# Nanobody substitutions against a molybdopterin synthase sulfur carrier subunit

The target is the molybdopterin synthase sulfur carrier subunit from Planctomycetia.

Target sequence: MTDSQSTIEVAMFAAAKALAGSDSLTIELSAGATAGEVLVQLGERCPELQGLLPACRLAVDLQYVAADHLISPGAQLALIPPVSGG

Starting nanobody, numbered sequentially along the chain: DVQLVESGGGLVQPGGSLRLSCVASGFKFRYLIMGWVRQAPGKGLEWVSDISWFGGTYYADSVKGRFAISRDNAKNTLYLQMNRLKPEDTAVYYCARHSGRGPGGTLDDIDIAGQGTQVTVSS

Folding the sequences together gives this model.
């Protein structure tokens, strides 16, 4: 029986990379997880991101997605923080 | 069939208090940033407050110190405690779900709002 959870890598950029201290974070996701769940899991995995996350966007396969977007296995995820100079 | 149902509005005198509730269904409430927006008579929509997944709260300058947003994820319910109400707080208040495509704290992030509940602050 295969594991009902999988791990997925989320690329970190700019302020998110600085706060995470890494180019990426790996998180665990359940089957049927959404983009909103990814954001929650990132904040649980890395508490330093919690203040930034509400200002961030999640890109899935190079497109910004709504929070209820289902995450496919093998999807390429990136956390995109706000740019300076707003 | 996402639904947001606001309640708790009414008529109140200046200086009074009201507590708004919003019951959500049809989505995983705990995984969304939620908030309140309002529309005063003859005006456009104004962002009021957001609450993040981790309990961080954010407020428009016009309500800071008077309003308190909270959420109960077990009940799929969002709250707005409004204290020291002023006539300029008169508006229809809408519970709002953020799309997740952009940062919170702006109107551009809202993908679904409820029917609204009227708050009237008048002598």
């Amino acid at each position: 029986m295969t594991d009902s959870q999988s791990t997925i890598e989320v690329a970190m950029f700019a302020a998110a990379k600085a706060l995470a201290g890494s180019d990426s974070l790996t998180i665990e996701l359940s089957a049927g997880a959404t983009a909103g769940e990814v954001l929650v899991q990132l904040g649980e995995r890395c508490p330093e991101l919690q203040g930034l996350l509400p200002a961030c966007r999640l890109a899935v396969d190079l497109q910004y997605v709504a929070a209820d977007h289902l995450i496919s296995p093998g999807a390429q995820l990136a956390l995109i923080p706000p740019v300076s100079g707003g | 069939d996402v639904q947001l149902v606001e309640s708790g509005g009414g008529l109140v005198q200046p200086g009074g208090s009201l507590r708004l509730s919003c019951v959500a269904s049809g989505f995983k409430f705990r995984y969304l940033i939620m908030g309140w927006v309002r529309q005063a008579p003859g005006k456009g929509l104004e962002w009021v407050s957001d609450i993040s997944w981790f309990g961080g709260t954010y407020y428009a300058d016009s309500v800071k110190g008077r309003f308190a947003i909270s959420r109960d994820n077990a009940k799929n319910t969002l709250y707005l405690q409004m204290n020291r109400l002023k006539p300029e707080d008169t508006a229809v208040y809408y519970c709002a779900r953020h799309s997740g495509r952009g940062p919170g704290g702006t109107l551009d992030d809202i993908d679904i709002a409820g029917q609204g509940t009227q708050v009237t602050v008048s002598s």

Every structure and binding outcome here is a computed prediction, and nothing has been measured.

## Step 1: Arg30Gln and Tyr31Arg

Adding Arg30Gln and Tyr31Arg to the binder should make binding weaker. In the starting CDR1, Arg30 only grazes target Val40 and Glu44, while Tyr31 lies against Gly36, Glu37 and Val40 on a target helix. The variant cannot be placed reliably. Losing the ring is a plausible cause, but the substitutions are not separated.

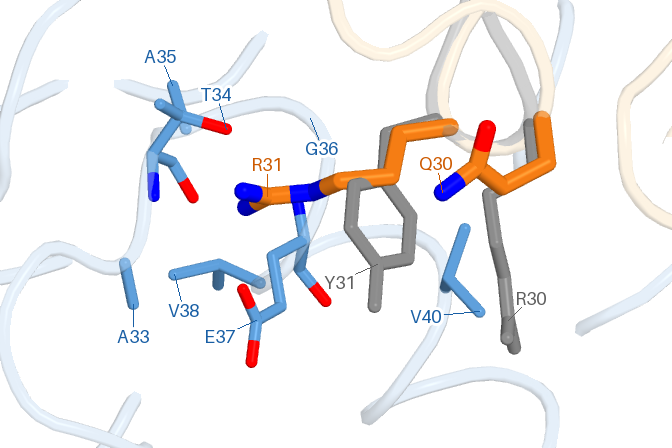
Arg30Gln and Tyr31Arg overlaid on the earlier pose, with old side chains gray, new ones orange and target residues, including Gly36, Glu37 and Val40, blue. The close-ups each come from a single predicted structure, whose polar contacts are dashed; the text goes by what most predictions agree on, which may be fewer bonds.

## Step 2: Arg101Leu

The predicted outcome of Arg101Leu for target engagement is essentially no change. Binder Arg101 brushes Arg57 on a target strand, and leucine rests more fully against it. Removing a like charge sounds helpful, but it brings no clear benefit here, so the starting design remains the current lead.

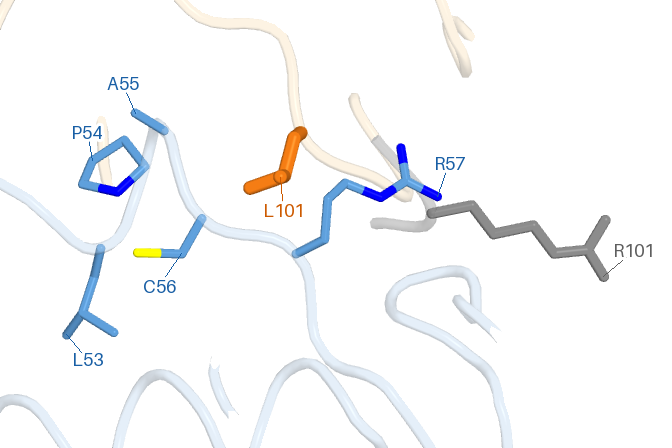
Arg101Leu near target Pro54, Cys56 and Arg57, with the old binder overlaid on the new pose.

## Step 3: Gly100Ile and Arg101Tyr

The Gly100Ile and Arg101Tyr mutant is classed as likely to reduce affinity. The original binder residues make only glancing contact, Gly100 with target Ala67 and Arg101 with target Arg57. No dependable pose emerges afterward. Isoleucine may restrict a CDR3 bend that glycine allows, or tyrosine may fit poorly.

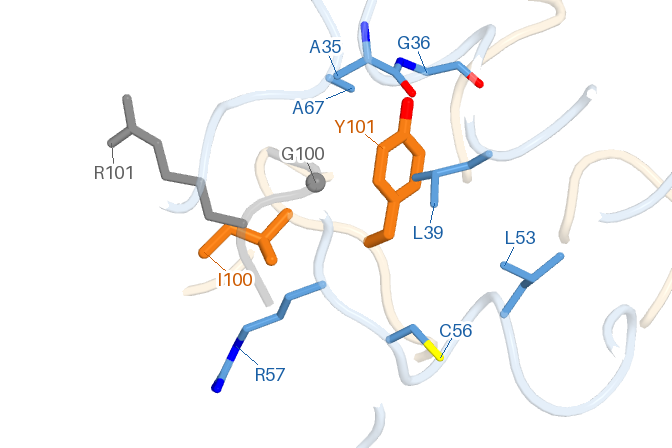
Gly100Ile and Arg101Tyr overlaid on the earlier pose, near target Leu39, Arg57 and Ala67.

## Step 4: Tyr31Met and Gly102Trp

The binder bearing Tyr31Met and Gly102Trp is predicted to stick less well than the current lead. A flexible chain replaces the ring on the target helix, and a bulky indole appears where binder Gly102 has no lasting contact. Either could hurt, and the new pose is too uncertain to tell.

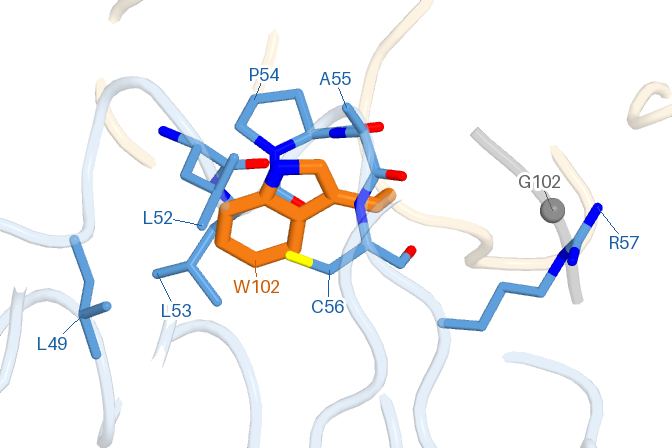
Gly102Trp overlaid on the earlier pose, near target Leu53, Pro54 and Arg57.

## Step 5: Phe54Leu and Tyr58Phe

Introducing Phe54Leu and Tyr58Phe into CDR2 should loosen binding. Binder Phe54 sits against the target's helical residues Val40, Gly43, Gln50 and Leu53, whereas Tyr58 just reaches target Gly51 and Pro54. That makes position 54 the likelier culprit, although a double mutant with no reliable pose cannot establish it.

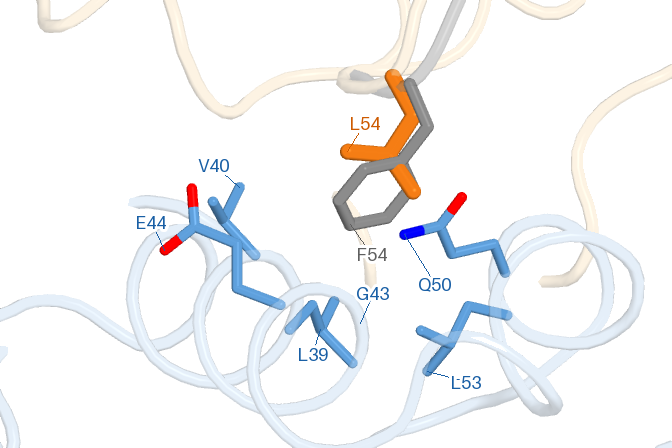
Phe54Leu overlaid on the earlier pose, among target Val40, Gly43, Gln50 and Leu53.

## Step 6: Tyr31Ser

For Tyr31Ser alone, the computed result is a loss of engagement. Serine keeps a hydroxyl but drops the ring that covers target Gly36, Glu37 and Val40, and its own contacts are unresolved. A helical glycine leaves a shallow surface that suits a flat ring, which may explain the preference for tyrosine.

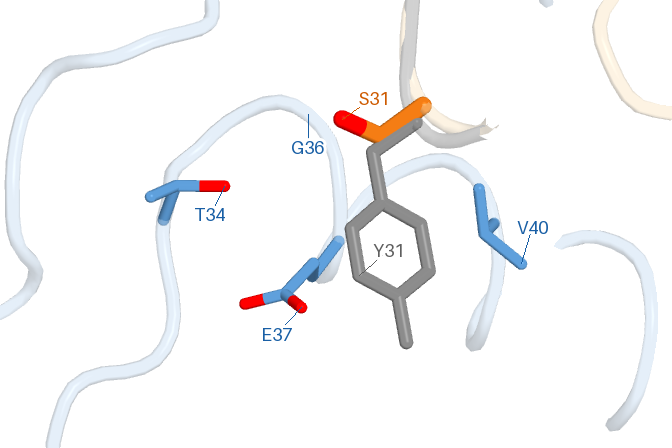
Tyr31Ser beside target Gly36, Glu37 and Val40.

## Step 7: Pro103Glu and Gly104Pro

The Pro103Glu and Gly104Pro mutant is predicted to be affinity-neutral. Binder Pro103 skims target Pro54 and Ala55, and Gly104 has no consistent partner. Afterward, Glu103 rests on Ala55 and Pro104 on Pro54, but binder Leu32 loses its contact with target Ala67. These changes may cancel, and the pair is not kept.

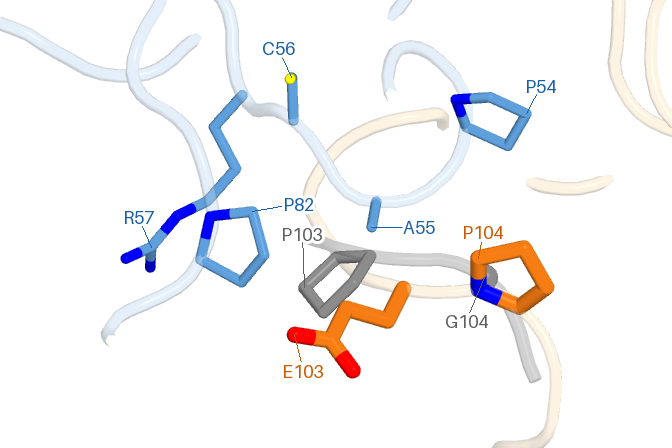
Pro103Glu and Gly104Pro near target Pro54, Ala55 and Arg57.

## Step 8: Phe54His

With Phe54His, the binder is expected to hold the target more weakly than the current lead. Histidine is aromatic, but smaller and more polar than phenylalanine, so it probably suits target Val40 and Leu53 less well. The model offers no trustworthy placement to confirm this.

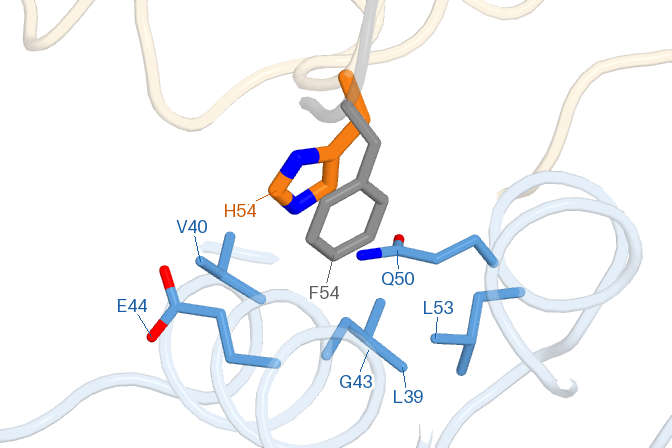
Phe54His among target Val40, Gly43, Gln50 and Leu53.

## Step 9: Phe54Asp and Ser99Arg

Adding Phe54Asp and Ser99Arg should weaken binding. Aspartate brings a charge to the largely nonpolar patch that binder Phe54 covers. In CDR3, Ser99 forms a backbone-to-backbone hydrogen bond with target Ala67, which arginine could in principle retain. The variant's pose is unsettled, so the fate of that bond is unknown.

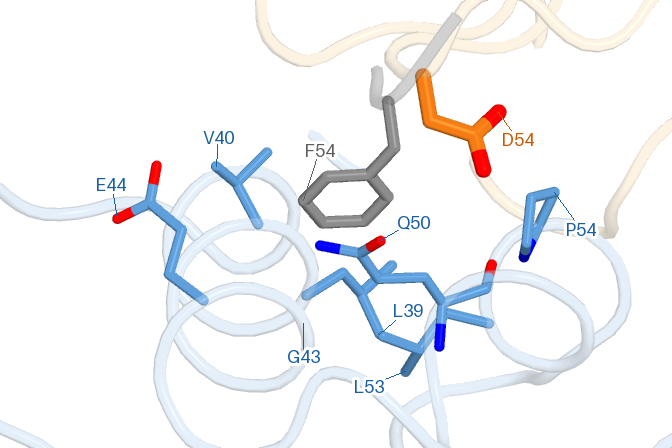
Phe54Asp near target Val40, Glu44, Gln50 and Leu53.

## Step 10: Phe54Leu

The modelled effect of Phe54Leu by itself is poorer engagement, again without a credible pose. This substitution is therefore enough to hurt without the Tyr58Phe of step 5. Hydrophobicity alone seems insufficient, perhaps because leucine lacks the broad face needed to span target Val40, Gly43, Gln50 and Leu53.

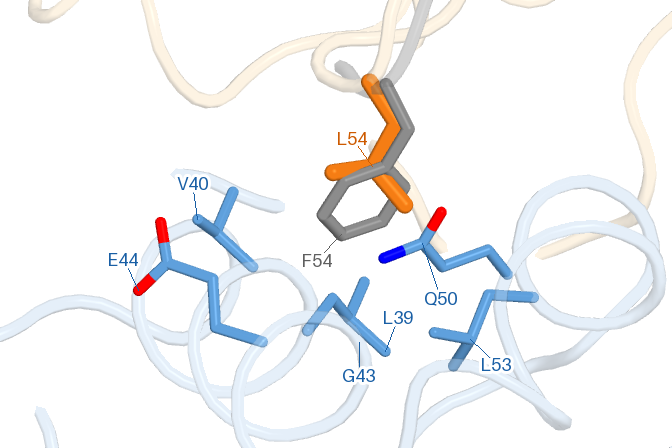
Phe54Leu overlaid on the earlier pose, beside target Val40, Gly43 and Leu53.

## Step 11: Phe54Thr and Arg101Glu

Prediction classes the Phe54Thr and Arg101Glu mutant as affinity-reducing. Threonine is probably too short and polar to replace the ring's packing. Glutamate could attract target Arg57, which binder Arg101 grazes, but there is no reliable structure to show such a pairing.

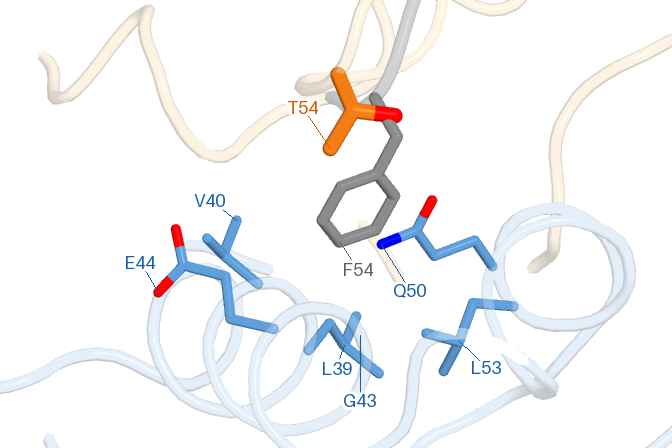
Phe54Thr overlaid on the earlier pose, near target Val40, Gln50 and Leu53.

## Step 12: Phe54Glu and Pro103Leu

The binder carrying Phe54Glu and Pro103Leu should stick worse than the current lead, which is still the starting design. Glutamate trades nonpolar packing for a negative charge near target Glu44, while leucine replaces a rigid proline that lightly touches target Pro54 and Ala55. The new contacts are uncertain, and either substitution could contribute.

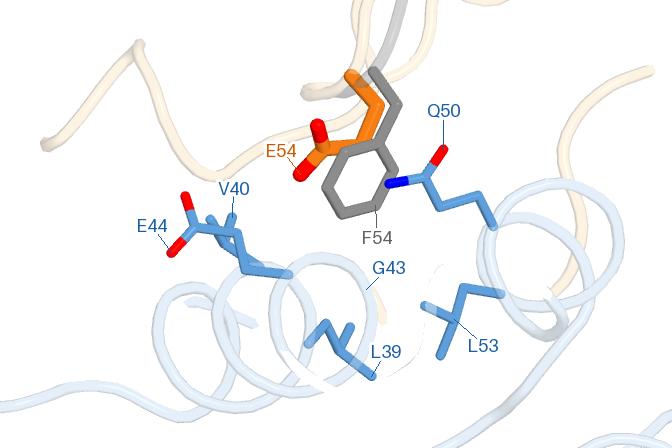
Phe54Glu near target Val40, Gly43, Glu44 and Leu53.

## Step 13: Leu32Phe and Gly104Pro

Adding Leu32Phe and Gly104Pro should make binding much tighter. In CDR1, Phe32 keeps leucine's contact with Ala67 on a target loop while offering a broader surface. Pro104 settles on target Pro54, where glycine has no stable contact, and may stiffen the binder's backbone. Binder Arg101 also gains packing against target Ala66.

Gly104Pro appears in the neutral step 7 too, but with a different partner, so neither substitution earns sole credit. Both are carried forward in the current lead.

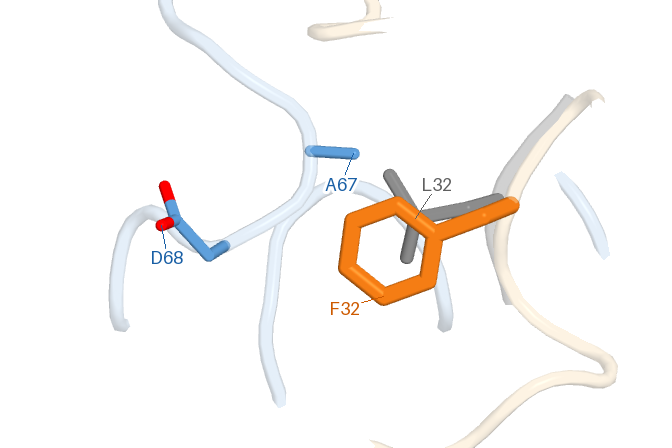
Leu32Phe beside target Ala67 and Asp68.

## Step 14: Tyr31Trp and Gly102Gln

The predicted outcome of Tyr31Trp and Gly102Gln is a loss of engagement. Trp31 covers target Gly36, Glu37 and Val40, as tyrosine does. Gln102 retains glycine's faint contact with target Arg57 but not with Pro54, and binder Pro103 gains packing on target Ala55. These contacts do not explain the decline, and the pair is dropped.

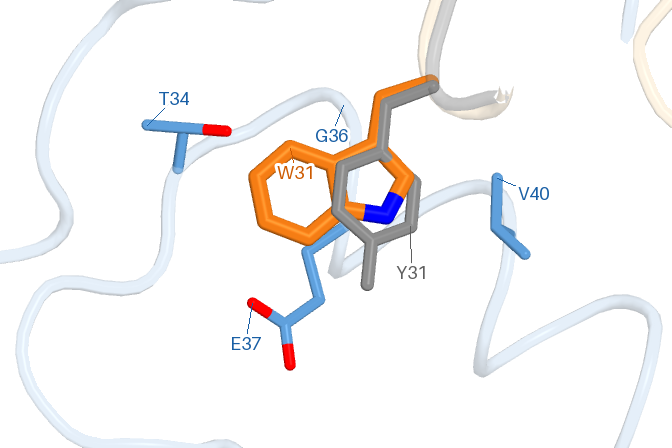
Tyr31Trp against target Gly36, Glu37 and Val40.

## Step 15: Phe54His

On the current lead, Phe54His is computed to be affinity-reducing, and this time there is a pose to inspect. Phenylalanine contacts target Val40, Gly43, Glu44 and Gln50. Histidine loses Glu44, keeps the others and forms a hydrogen bond to the Val40 backbone. Apparently that bond does not repay the cost of putting a smaller, more polar ring here, so Phe54 stays.

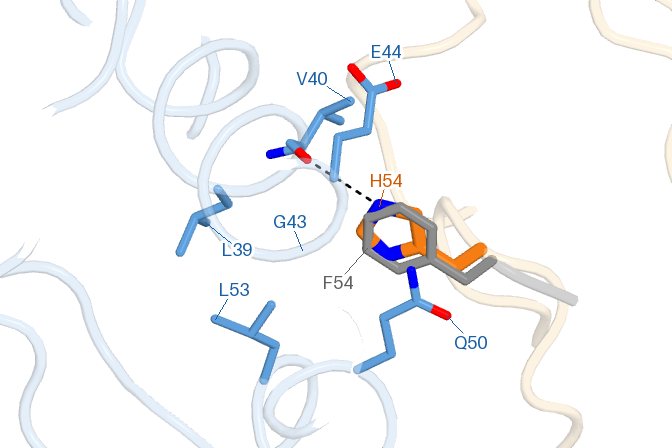
Phe54His beside target Val40, Gly43, Glu44 and Gln50.

## Step 16: Ser99Leu and Arg101Leu

The binder bearing Ser99Leu and Arg101Leu is predicted to stick better than the current lead. Leu99 preserves the main-chain hydrogen bond with target Ala67 and adds packing against Asp68. Position 101 gives up a backbone hydrogen bond to target Arg57, keeps Ala66 and now also reaches Leu39, Leu58 and Ala67, a nonpolar cluster well suited to leucine.

Arg101Leu alone is neutral in step 2, so the gain may come from Leu99, from the altered background or from the combination. Both leucines join the current lead.

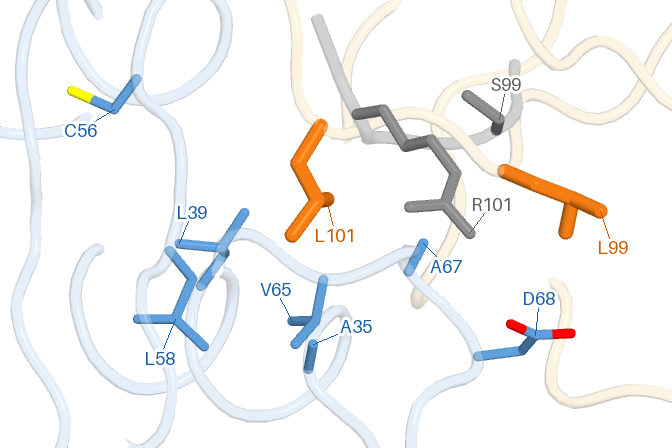
Ser99Leu and Arg101Leu among target Leu39, Leu58, Ala67 and Asp68.

## Step 17: Gly56Asn

Putting Gly56Asn into CDR2 should tighten binding. Glycine has no persistent contact, and asparagine only brushes target Gln50, Gly51 and Pro54. Nearby, however, binder Phe54 gains packing on target Leu53 and binder Tyr58 on target Pro54, while Leu99 loses its packing on target Asp68. The benefit may be indirect, through better seating of CDR2. Asn56 is carried forward.

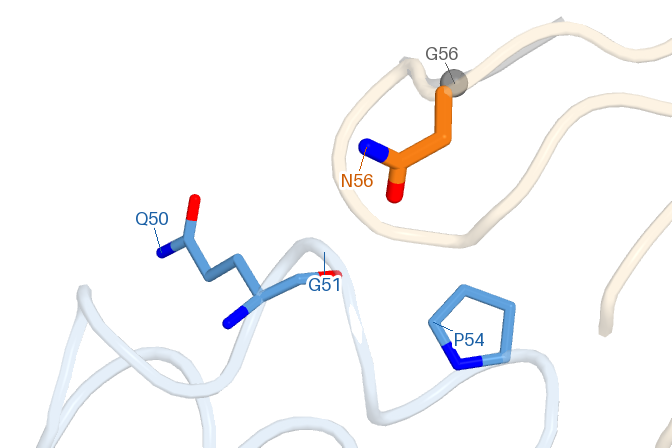
Gly56Asn near target Gln50, Gly51 and Pro54.

## Step 18: Tyr58Met and Leu101Phe

The expected result of Tyr58Met and Leu101Phe is a large loss of engagement. Met58 has no stable contact, and binder Pro104 also comes away from target Pro54, which Tyr58 had been covering with it. Phe101 keeps leucine's partners and adds target Ala35, Arg57 and Val65, while binder Gly102 gains a main-chain hydrogen bond with target Cys56.

Extra contacts do not guarantee a better design. The larger ring may displace its neighbours, or losing Tyr58 may be the main cost. Neither substitution is kept.

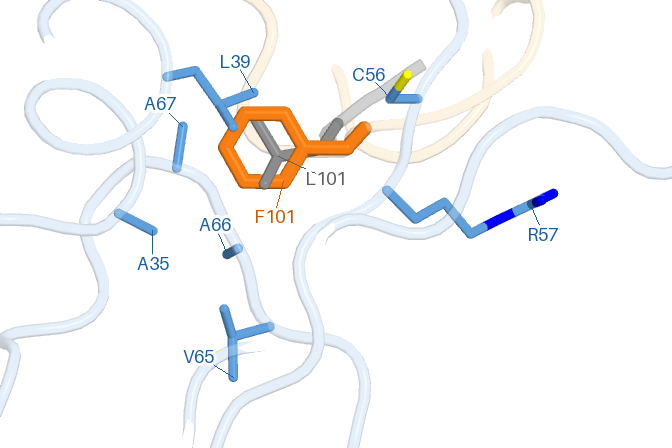
Leu101Phe among target Ala35, Leu39, Arg57, Val65 and Ala67.

## The best-ranked design

The design from step 17 ranks highest, with predicted binding far better than the start. It carries Leu32Phe, Gly56Asn, Ser99Leu, Arg101Leu and Gly104Pro, and its interface is modelled with confidence.

Final sequence: DVQLVESGGGLVQPGGSLRLSCVASGFKFRYFIMGWVRQAPGKGLEWVSDISWFGNTYYADSVKGRFAISRDNAKNTLYLQMNRLKPEDTAVYYCARHLGLGPPGTLDDIDIAGQGTQVTVSS

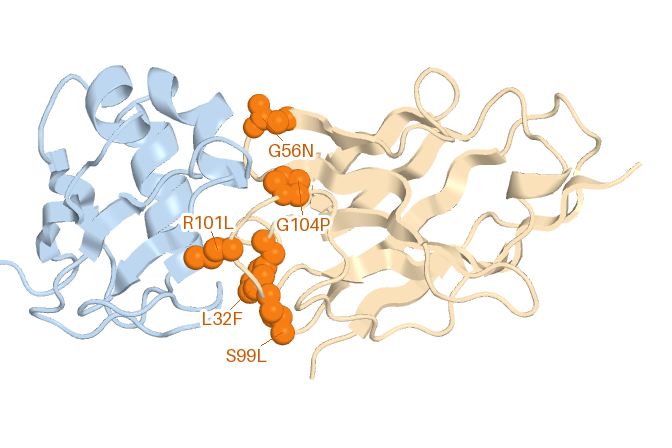
The whole final complex, with the target pale blue, the binder pale orange and side chains that differ from the start as orange spheres.

## What this target wants from a binder

The predictions favor aromatic side chains on the target's helices. Binder Tyr31 covers target Gly36, Glu37 and Val40, and binder Phe54 spans target Val40, Gly43, Gln50 and Leu53. Single substitutions support both choices. Binder Trp53 contacts target Leu39, Val40, Leu53 and Pro54, but is never varied.

They also favor surrounding target Pro54 with binder Ile33, Ser52, Tyr58 and Pro104, with asparagine preferred over glycine at nearby position 56. At the target loop, binder Phe32 lies on Ala67 and Asp68, and the Leu99 backbone bonds to Ala67. Binder Leu101 supplies a medium-sized nonpolar side chain for target Leu39, Leu58, Ala66 and Ala67. The gains involving positions 32, 99, 101 and 104 all come from paired substitutions.

The predictions argue against serine at binder position 31 and against leucine or histidine at 54. With less certainty, because other substitutions accompany them, they also disfavor arginine, methionine or tryptophan at 31, threonine or an acid at 54, methionine at 58 and an aromatic ring at 101.